Designing a nanobody against a DUF971 protein

A tryptophan sits on a helix in the target site, its broad indole ring surrounded by a mix of charged, polar and hydrophobic side chains. The target is a DUF971 domain-containing protein from Chitinibacteraceae, possibly just one domain of it. All structures and outcomes here are computer predictions, and none has been measured.

Target sequence: MNPVQLELTPKVLRVSWADLRAEFSFPQLRAECRCTECQAAWLQGEKPDIQPGLVVRDITLIGYYAIQLHFSDGHERGIFPWDYLYKLAINH

Starting nanobody: QVQLQESGGGLVQAGGSLRLSCAASGRISNLEAVGWFRQAPGTEREFVAAIDVLFEETYYADSVKGRFTISIDKAKNTVYLQMNSLKPEDTAVYYCAARALSSSGYRYHYWGQGTQVTVSS

A model of the two together, with the target as the first chain:
């Protein structure tokens, strides 16, 4: 489900769909990264190492289905499909 | 709210095989991940293998990779651990663990009672 609006602020990512608006904090987005390395750590039950003051520096559109988030800790492999973000919004 | 019950443990000679089962009391599709952990006396509990329920992606500890296989049967609400080429070092109590749908947790929230695996030389 593709959003109608995307806004990156200094503290949150705002995503708006026709039926739902959500704000995601940057620590939340970093903890929900599902790249290969983050998925492996998540499956092992490892505590994520989220630095204080973490921000998203930039966003890259990936086709029409996802965004890539560029985190200030240097982690840039995180691909967030719109459907995944929607699922995060309705589940918390 | 989910109960996990392990079965299939026992005594086996080195080089042998066992298959562990972890039966869930609720719908396993409501879980995010199911994993196996083990603990030998005098050691810390260690990760063995896990499967992401939705995508069925798997991950293994280096010490078991190539010998153990985790799988899921969603229709039977059961996760399996096929253990081949067993070594005495694999002797431990094996625990099934699960993570429910949660946005904030990195921990496995539900744990079985454990099943003993003993590998003799």
């Amino acid at each position: 489900m593709n959003p109608v609006q995307l806004e990156l602020t200094p503290k949150v990512l705002r995503v708006s769909w026709a039926d739902l608006r959500a704000e995601f904090s940057f620590p939340q987005l970093r903890a929900e990264c599902r790249c290969t390395e983050c998925q492996a750590a998540w499956l092992q039950g490892e505590k994520p190492d989220i630095q204080p003051g973490l921000v998203v520096r930039d966003i890259t559109l990936i086709g029409y289905y996802a965004i890539q988030l560029h985190f200030s800790d240097g982690h840039e492999r995180g691909i967030f499909p719109w459907d995944y973000l929607y699922k995060l919004a309705i589940n918390h | 709210q989910v109960q996990l019950q392990e079965s299939g443990g026992g005594l086996v000679q080195a080089g042998g095989s066992l298959r562990l089962s972890c039966a869930a009391s609720g719908r396993i599709s409501n879980l995010e991940a199911v994993g196996w952990f083990r603990q030998a006396p005098g050691t810390e509990r260690e990760f063995v293998a896990a499967i992401d329920v939705l995508f069925e992606e798997t991950y293994y500890a280096d010490s078991v990779k190539g010998r153990f296989t985790i799988s899921i049967d969603k229709a039977k609400n059961t996760v399996y651990l096929q253990m081949n080429s067993l070594k005495p070092e694999d002797t431990a109590v094996y625990y099934c663990a699960a993570r429910a749908l949660s946005s904030s947790g990195y921990r496995y929230h539900y744990w079985g009672q454990g099943t003993q695996v003993t590998v003799s030389s």

Numbering runs sequentially along each chain, without an antibody scheme. That tryptophan is target Trp42. Replacements are always in the nanobody, and each candidate is compared with the parent, the best design so far.

What does Glu57Asp/Arg99Met do? Glu57 in CDR2 grazes target Gln39 and Leu43, while Arg99 in CDR3 lies against target Trp42 and hydrogen-bonds to its backbone.

Result: The candidate is expected to be a weaker binder, and it has no reliable pose. Methionine cannot donate that hydrogen bond, though either replacement could be responsible.

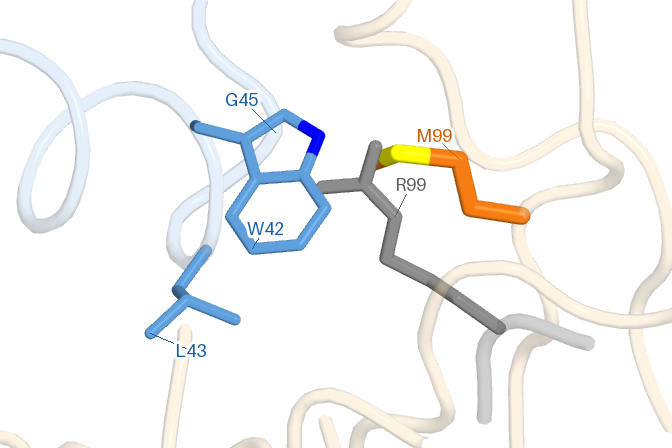
Arg99Met near target Trp42, Leu43 and Gly45, with the old side chain gray, the new one orange and the target's residues blue. Throughout, dashed lines are the polar contacts of just the one model drawn; the text follows the consensus of the predictions, so the two can differ.

How does Arg99Asn fare alone, putting a small amide in place of the arginine on target Trp42?

Result: It is predicted to be deleterious, leaving the docking uncertain. Asparagine can donate hydrogen bonds but is probably too short to both cover the ring and reach the backbone.

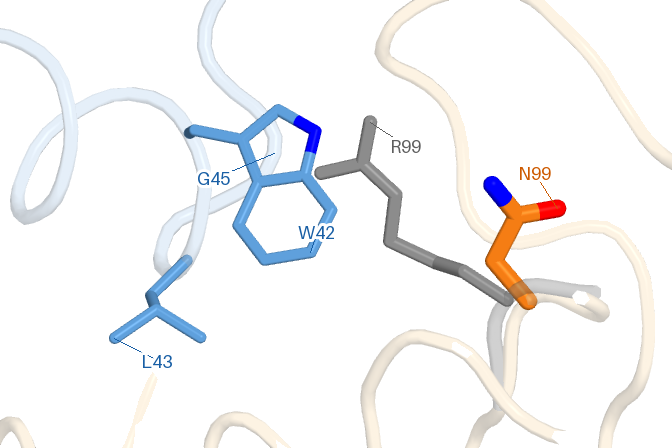
Arg99Asn laid onto the parent's pose, near target Trp42, Leu43 and Gly45.

What about Ser103Ile/Tyr106Ser in CDR3? Ser103 touches target His92, and Tyr106 rests on the target loop of Glu46, Lys47 and Pro48.

Result: The pair comes out behind in the prediction, without a dependable pose. Serine would leave much of the loop uncovered, but the isoleucine may also contribute.

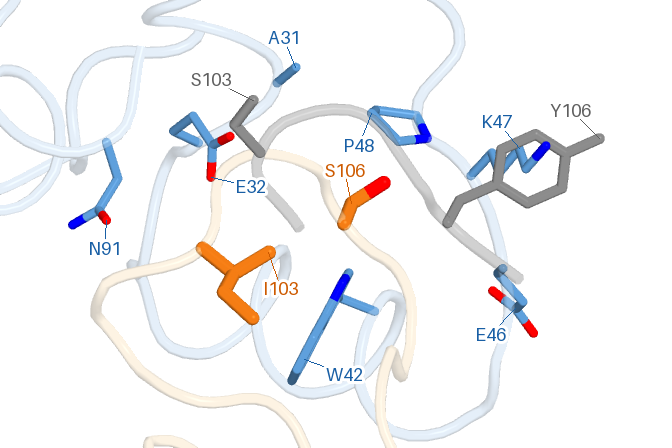
Ser103Ile/Tyr106Ser with target Trp42, Glu46, Lys47, Pro48 and Asn91.

Does Tyr106Leu, which exchanges the ring on that same loop for a branched hydrocarbon, change the prediction?

Result: It is predicted to bind more weakly, and its placement is unclear. A flat ring may suit target Pro48 and the stem of Lys47 better than leucine does.

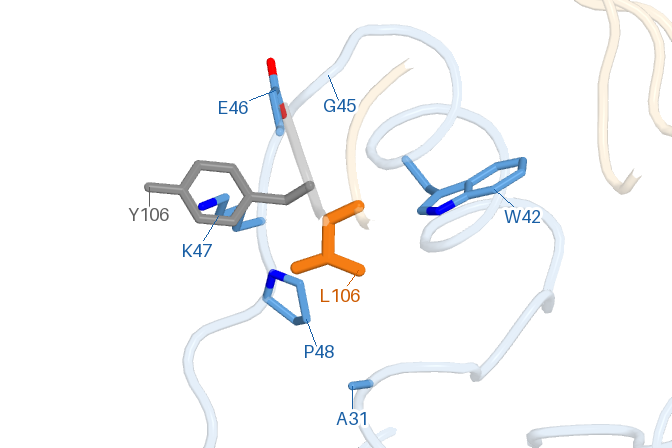
Tyr106Leu beside target Glu46, Lys47 and Pro48.

What happens with Tyr59Ser/Tyr106Leu? Besides the ring on the loop, this changes Tyr59 in CDR2, which lies across the target helix at Ala40, Leu43 and Gln44.

Result: The pair is expected to reduce affinity, and no convincing pose emerges. Tyr106Leu is unfavorable by itself, so this says little about the serine.

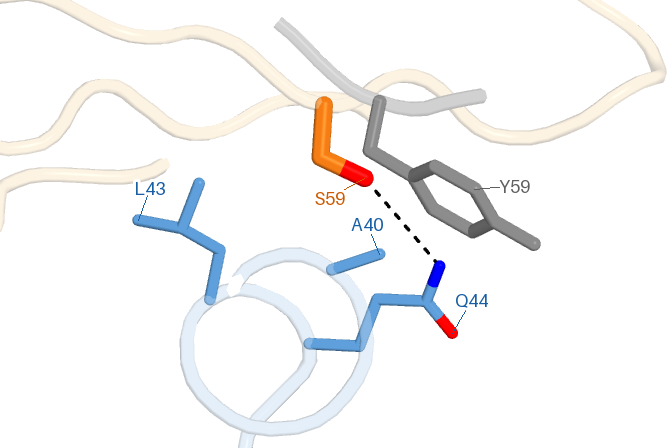
Tyr59Ser with target Ala40, Leu43 and Gln44.

How about Tyr108Val? This CDR3 tyrosine hydrogen-bonds to the backbone of target Leu43 and leans on Leu43 and Gly45.

Result: A weaker binder is expected, with no trustworthy pose. Valine lacks both the reach and the hydroxyl that probably hold this arrangement together.

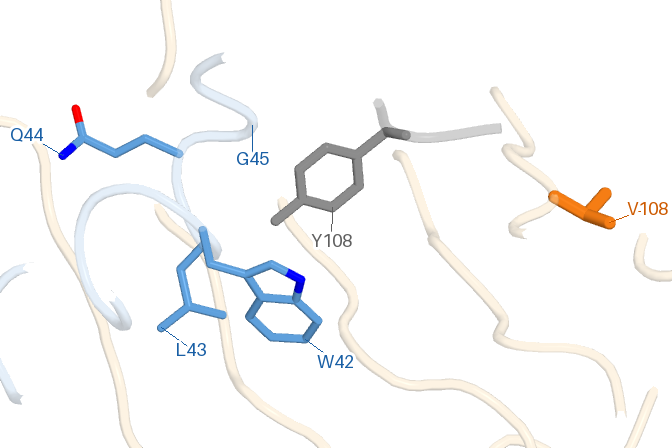
Tyr108Val laid onto the parent's pose, near target Leu43, Gln44 and Gly45.

What follows from Glu32Tyr/Arg99Tyr? Nanobody Glu32, in CDR1, touches target Trp42, as does Arg99.

Result: The prediction puts this candidate behind, and cannot place it securely. Two new rings might crowd the indole, or losing the arginine might be enough.

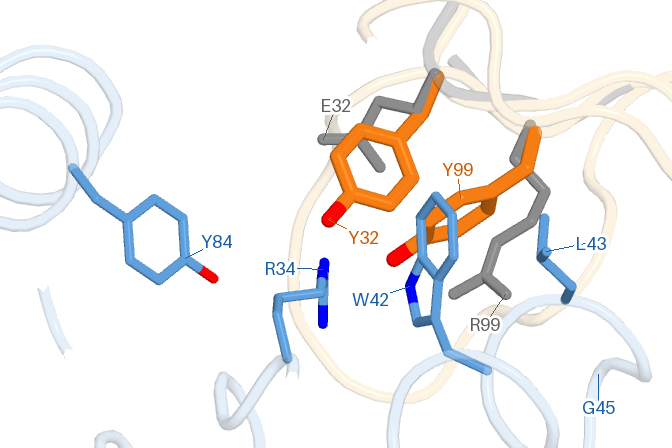
Glu32Tyr/Arg99Tyr laid onto the parent's pose, near target Arg34, Trp42 and Tyr84.

What if Tyr106Glu/Tyr108Leu replaces both the ring on the target's Glu46 to Pro48 loop and the one bonded to target Leu43?

Result: The pair is predicted to be neutral, and the parent stays. The nanobody docks differently, with neither new residue in steady contact, so the tie does not show that the tyrosines are dispensable in the original pose.

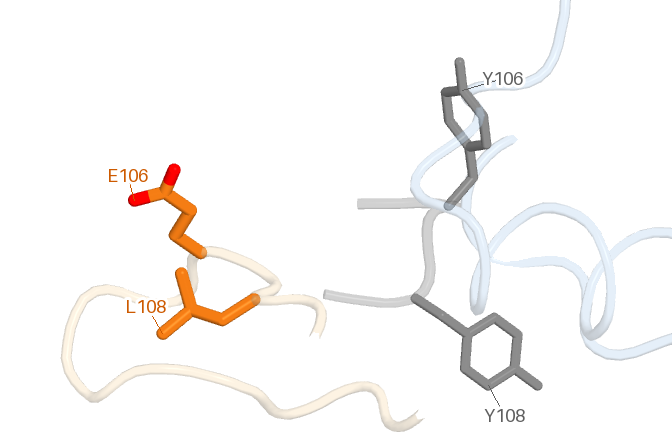
Tyr106Glu/Tyr108Leu with the parent laid onto the new pose and no target residue near enough to draw.

How does Tyr59Gln/Tyr108His compare? Both tyrosines touch target Leu43, and both replacements can form hydrogen bonds.

Result: It is predicted to bind more weakly, with its pose in doubt. The smaller, more polar side chains may cover the leucine poorly, though their effects cannot be separated.

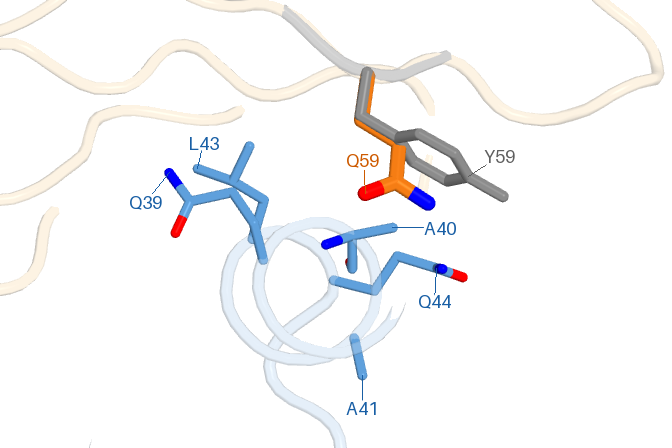
Tyr59Gln laid onto the parent's pose, near target Ala40, Leu43 and Gln44.

What does Glu32Tyr/Gly105Leu bring? Nanobody Glu32 rests on target Trp42, which Gly105 in CDR3 only brushes.

Result: The pair is predicted to be deleterious and yields no reliable pose. Added bulk beside the indole, or lost glycine flexibility, could explain it.

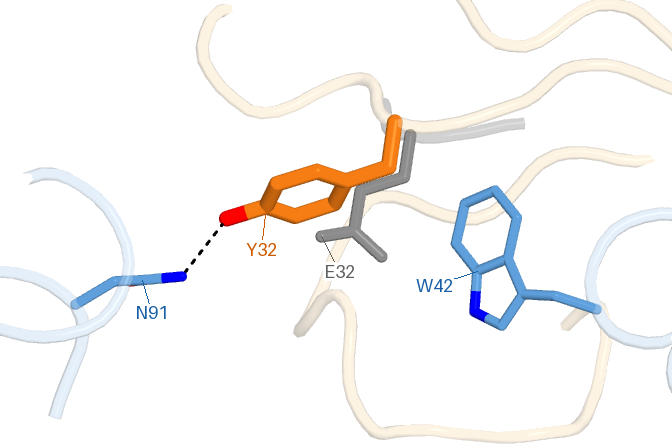
Glu32Tyr near target Trp42 and Asn91.

What if Arg99Tyr/Tyr106Arg swaps the residue types that meet target Trp42 and the loop around target Pro48?

Result: The swap is expected to reduce affinity, and the docking is unresolved. It disturbs two positions where single replacements have already been unfavorable.

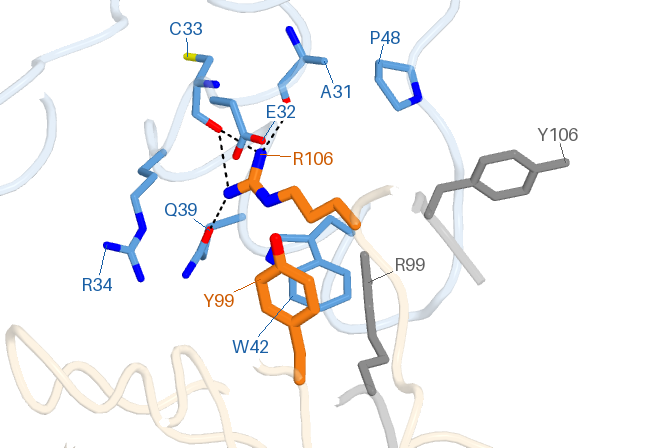
Arg99Tyr/Tyr106Arg with target Glu32, Arg34, Trp42 and Pro48.

What does Arg99Glu, a charge reversal next to target Trp42, do?

Result: It comes out behind in the prediction, again lacking a secure pose. Glutamate cannot donate a hydrogen bond to a backbone carbonyl, and an indole face generally prefers a cation.

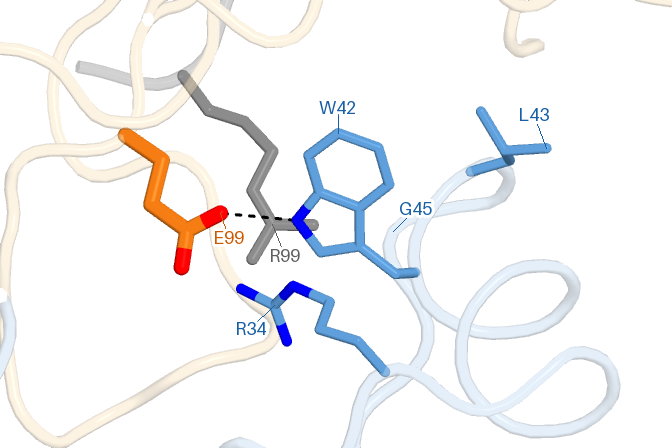
Arg99Glu near target Arg34, Trp42 and Leu43.

How does Glu57Gly fare, removing a side chain that only skims target Gln39 and Leu43?

Result: It is expected to enhance affinity and becomes the parent. Gly57 remains marginal, but nanobody Asp52 gains a salt bridge to target Arg34 and contact with Trp42, and nanobody Leu54 reaches target Tyr84. Tyr108 slips off target Gly45. Glycine may let CDR2 settle differently, an indirect effect.

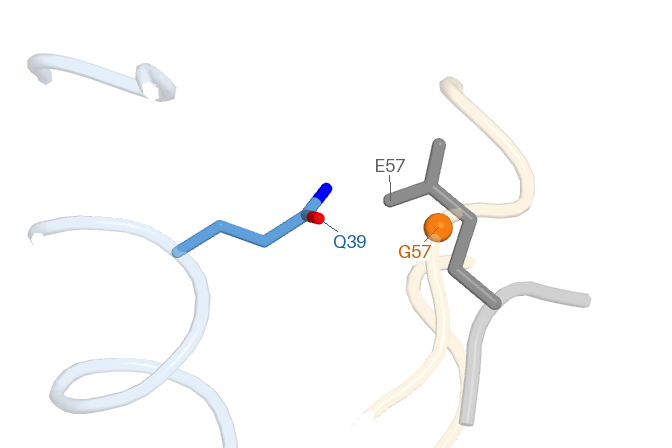
Glu57Gly beside target Gln39.

What about Glu32Lys/Ser104Thr? Nanobody Glu32 lies on target Trp42, while Ser104 in CDR3 has no lasting contact.

Result: This is expected to be a much stronger binder, and both replacements carry forward. Lys32 keeps the Trp42 contact and forms a salt bridge with the target's own Glu32, whereas Thr104 stays uninvolved. Charge matching is the likely reason, although the lysine is not tested alone. Nanobody Leu54, Leu101 and Tyr108 pick up target Pro81, Tyr84 and Gly45 respectively, while Asp52 loses its hydrogen bond to target Gln39 and Phe55 leaves target Tyr84.

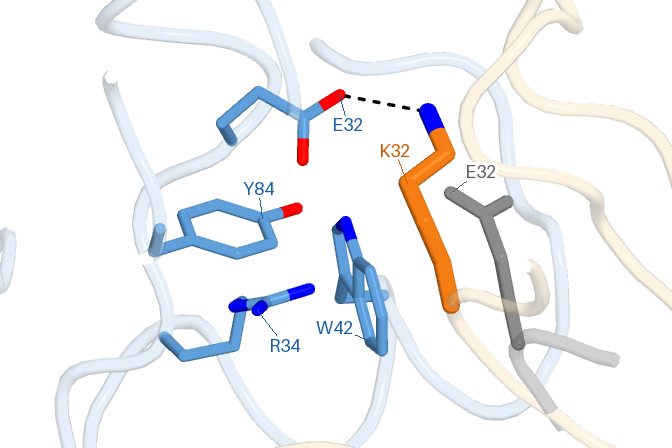
Glu32Lys with target Glu32, Arg34, Trp42 and Tyr84.

What comes of Leu54Phe/His109Asp? Leu54 in CDR2 sits on target Pro81 and Tyr84, and His109 in CDR3 makes no steady contact.

Result: The candidate is predicted to bind more tightly and becomes the parent. Phe54 keeps those partners and extends to target Asp83 and Lys87, while Asp109 engages nothing consistently. The larger ring plausibly fills this patch better, though the aspartate may share the credit.

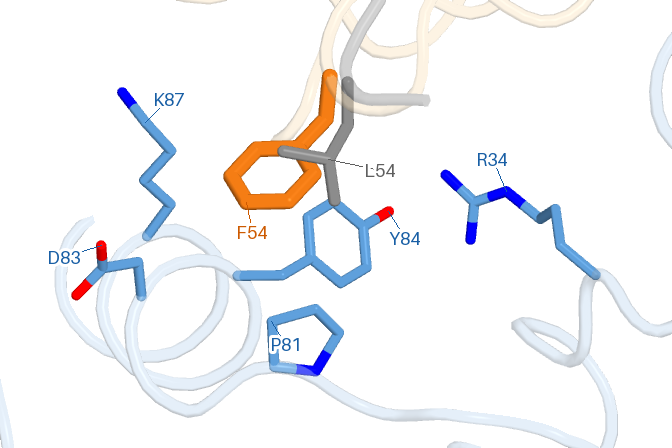
Leu54Phe with target Pro81, Asp83, Tyr84 and Lys87.

How does Ser29Glu/Tyr106Gln compare? Ser29 in CDR1 just reaches target Lys87, and Tyr106 still covers target Glu46, Lys47 and Pro48.

Result: It falls far behind in the prediction. Glu29 gains a backbone hydrogen bond with target Lys87, but Gln106 has no stable hold on the loop, and Leu101 leaves target Tyr84. Given Tyr106Leu, the missing ring is the likelier cause.

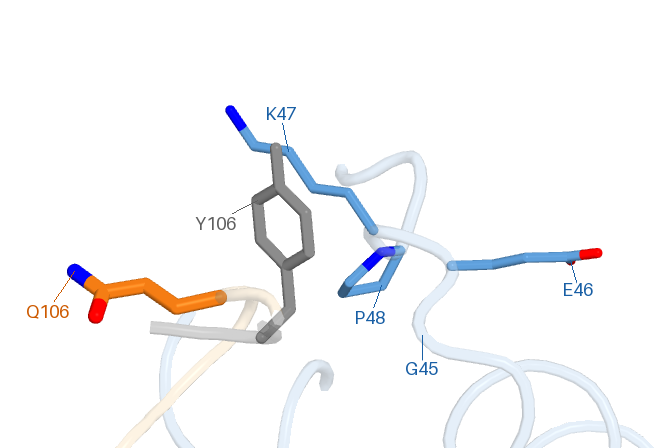
Tyr106Gln beside target Glu46, Lys47 and Pro48.

What happens with Phe54Leu/Arg99Val? Phe54 spans target Pro81, Asp83, Tyr84 and Lys87, and Arg99 holds target Trp42.

Result: A much weaker binder is expected. Leu54 retains only target Tyr84, and Val99 loses steady contact. Both losses probably matter, and new contacts from nanobody Asp52 to target Arg34 and Gln39 do not make up for them.

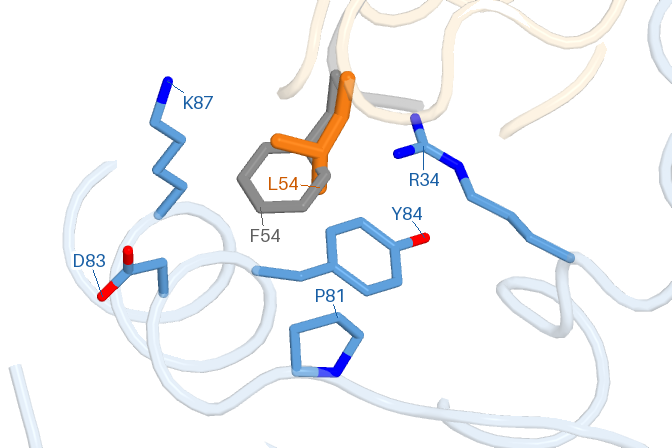
Phe54Leu with target Pro81, Asp83, Tyr84 and Lys87.

What does Tyr59Met do, putting a flexible chain where the ring meets target Ala40, Leu43 and Gln44?

Result: It is predicted to be deleterious. Met59 touches the same residues, so its contacts alone do not explain this. Leu101 and Tyr108 lose target Tyr84 and Gly45 respectively, hinting that the rigid ring helps orient the nanobody.

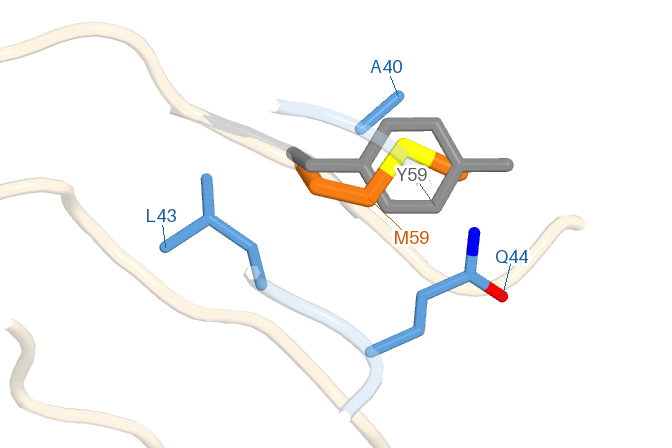
Tyr59Met against target Ala40, Leu43 and Gln44.

How does Ser103Asp/Arg107Glu fare in CDR3? Ser103 now only grazes target His92, and Arg107 lightly touches target Gly45.

Result: The pair is expected to reduce affinity. Neither acid finds a steady partner, nanobody Lys32 comes close to the like-charged target Arg34, and Phe54, Leu101 and Tyr108 each lose some packing. The added negative charge may shift the whole interface.

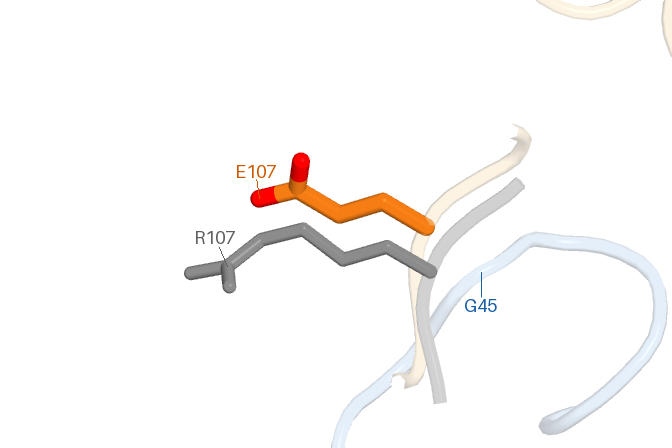
Arg107Glu near target Gly45.

The best design overall carries Glu32Lys/Leu54Phe/Glu57Gly/Ser104Thr/His109Asp. It is predicted to bind much more tightly than the start, with a confidently modelled interface.

Final nanobody: QVQLQESGGGLVQAGGSLRLSCAASGRISNLKAVGWFRQAPGTEREFVAAIDVFFEGTYYADSVKGRFTISIDKAKNTVYLQMNSLKPEDTAVYYCAARALSSTGYRYDYWGQGTQVTVSS

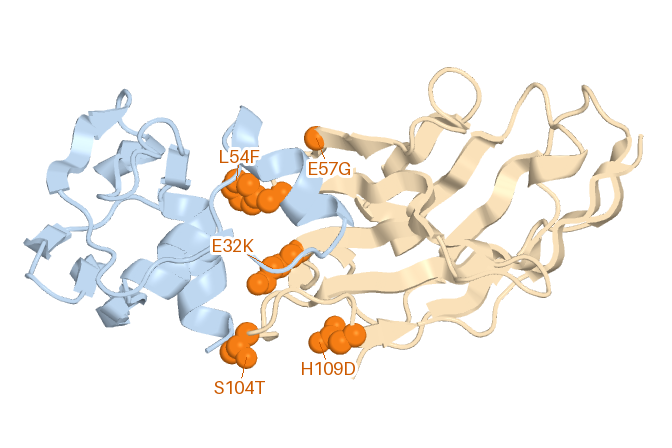
The final complex, with the target pale blue, the nanobody pale orange and side chains that differ from the start as orange spheres.

The predictions favor a binder that surrounds target Trp42. Arg99 supplies a long, positive hydrogen-bond donor there, Lys32 also pairs with target Glu32, and Asp52 also pairs with target Arg34. Around this center they favor rings: Tyr59 on the target helix bearing Leu43, Tyr108 bonded to that leucine's backbone, Tyr106 on the target's Pro48 loop, and Phe54 on target Pro81 and Tyr84, with hydrophobic Leu101 also meeting Tyr84. At nanobody position 57, glycine is preferred to glutamate.

They argue against replacing Arg99, trading these rings for smaller or more flexible side chains in this pose, and adding acids together at positions 103 and 107. Extra bulk beside target Trp42 also looks unpromising, though that evidence comes only from paired replacements.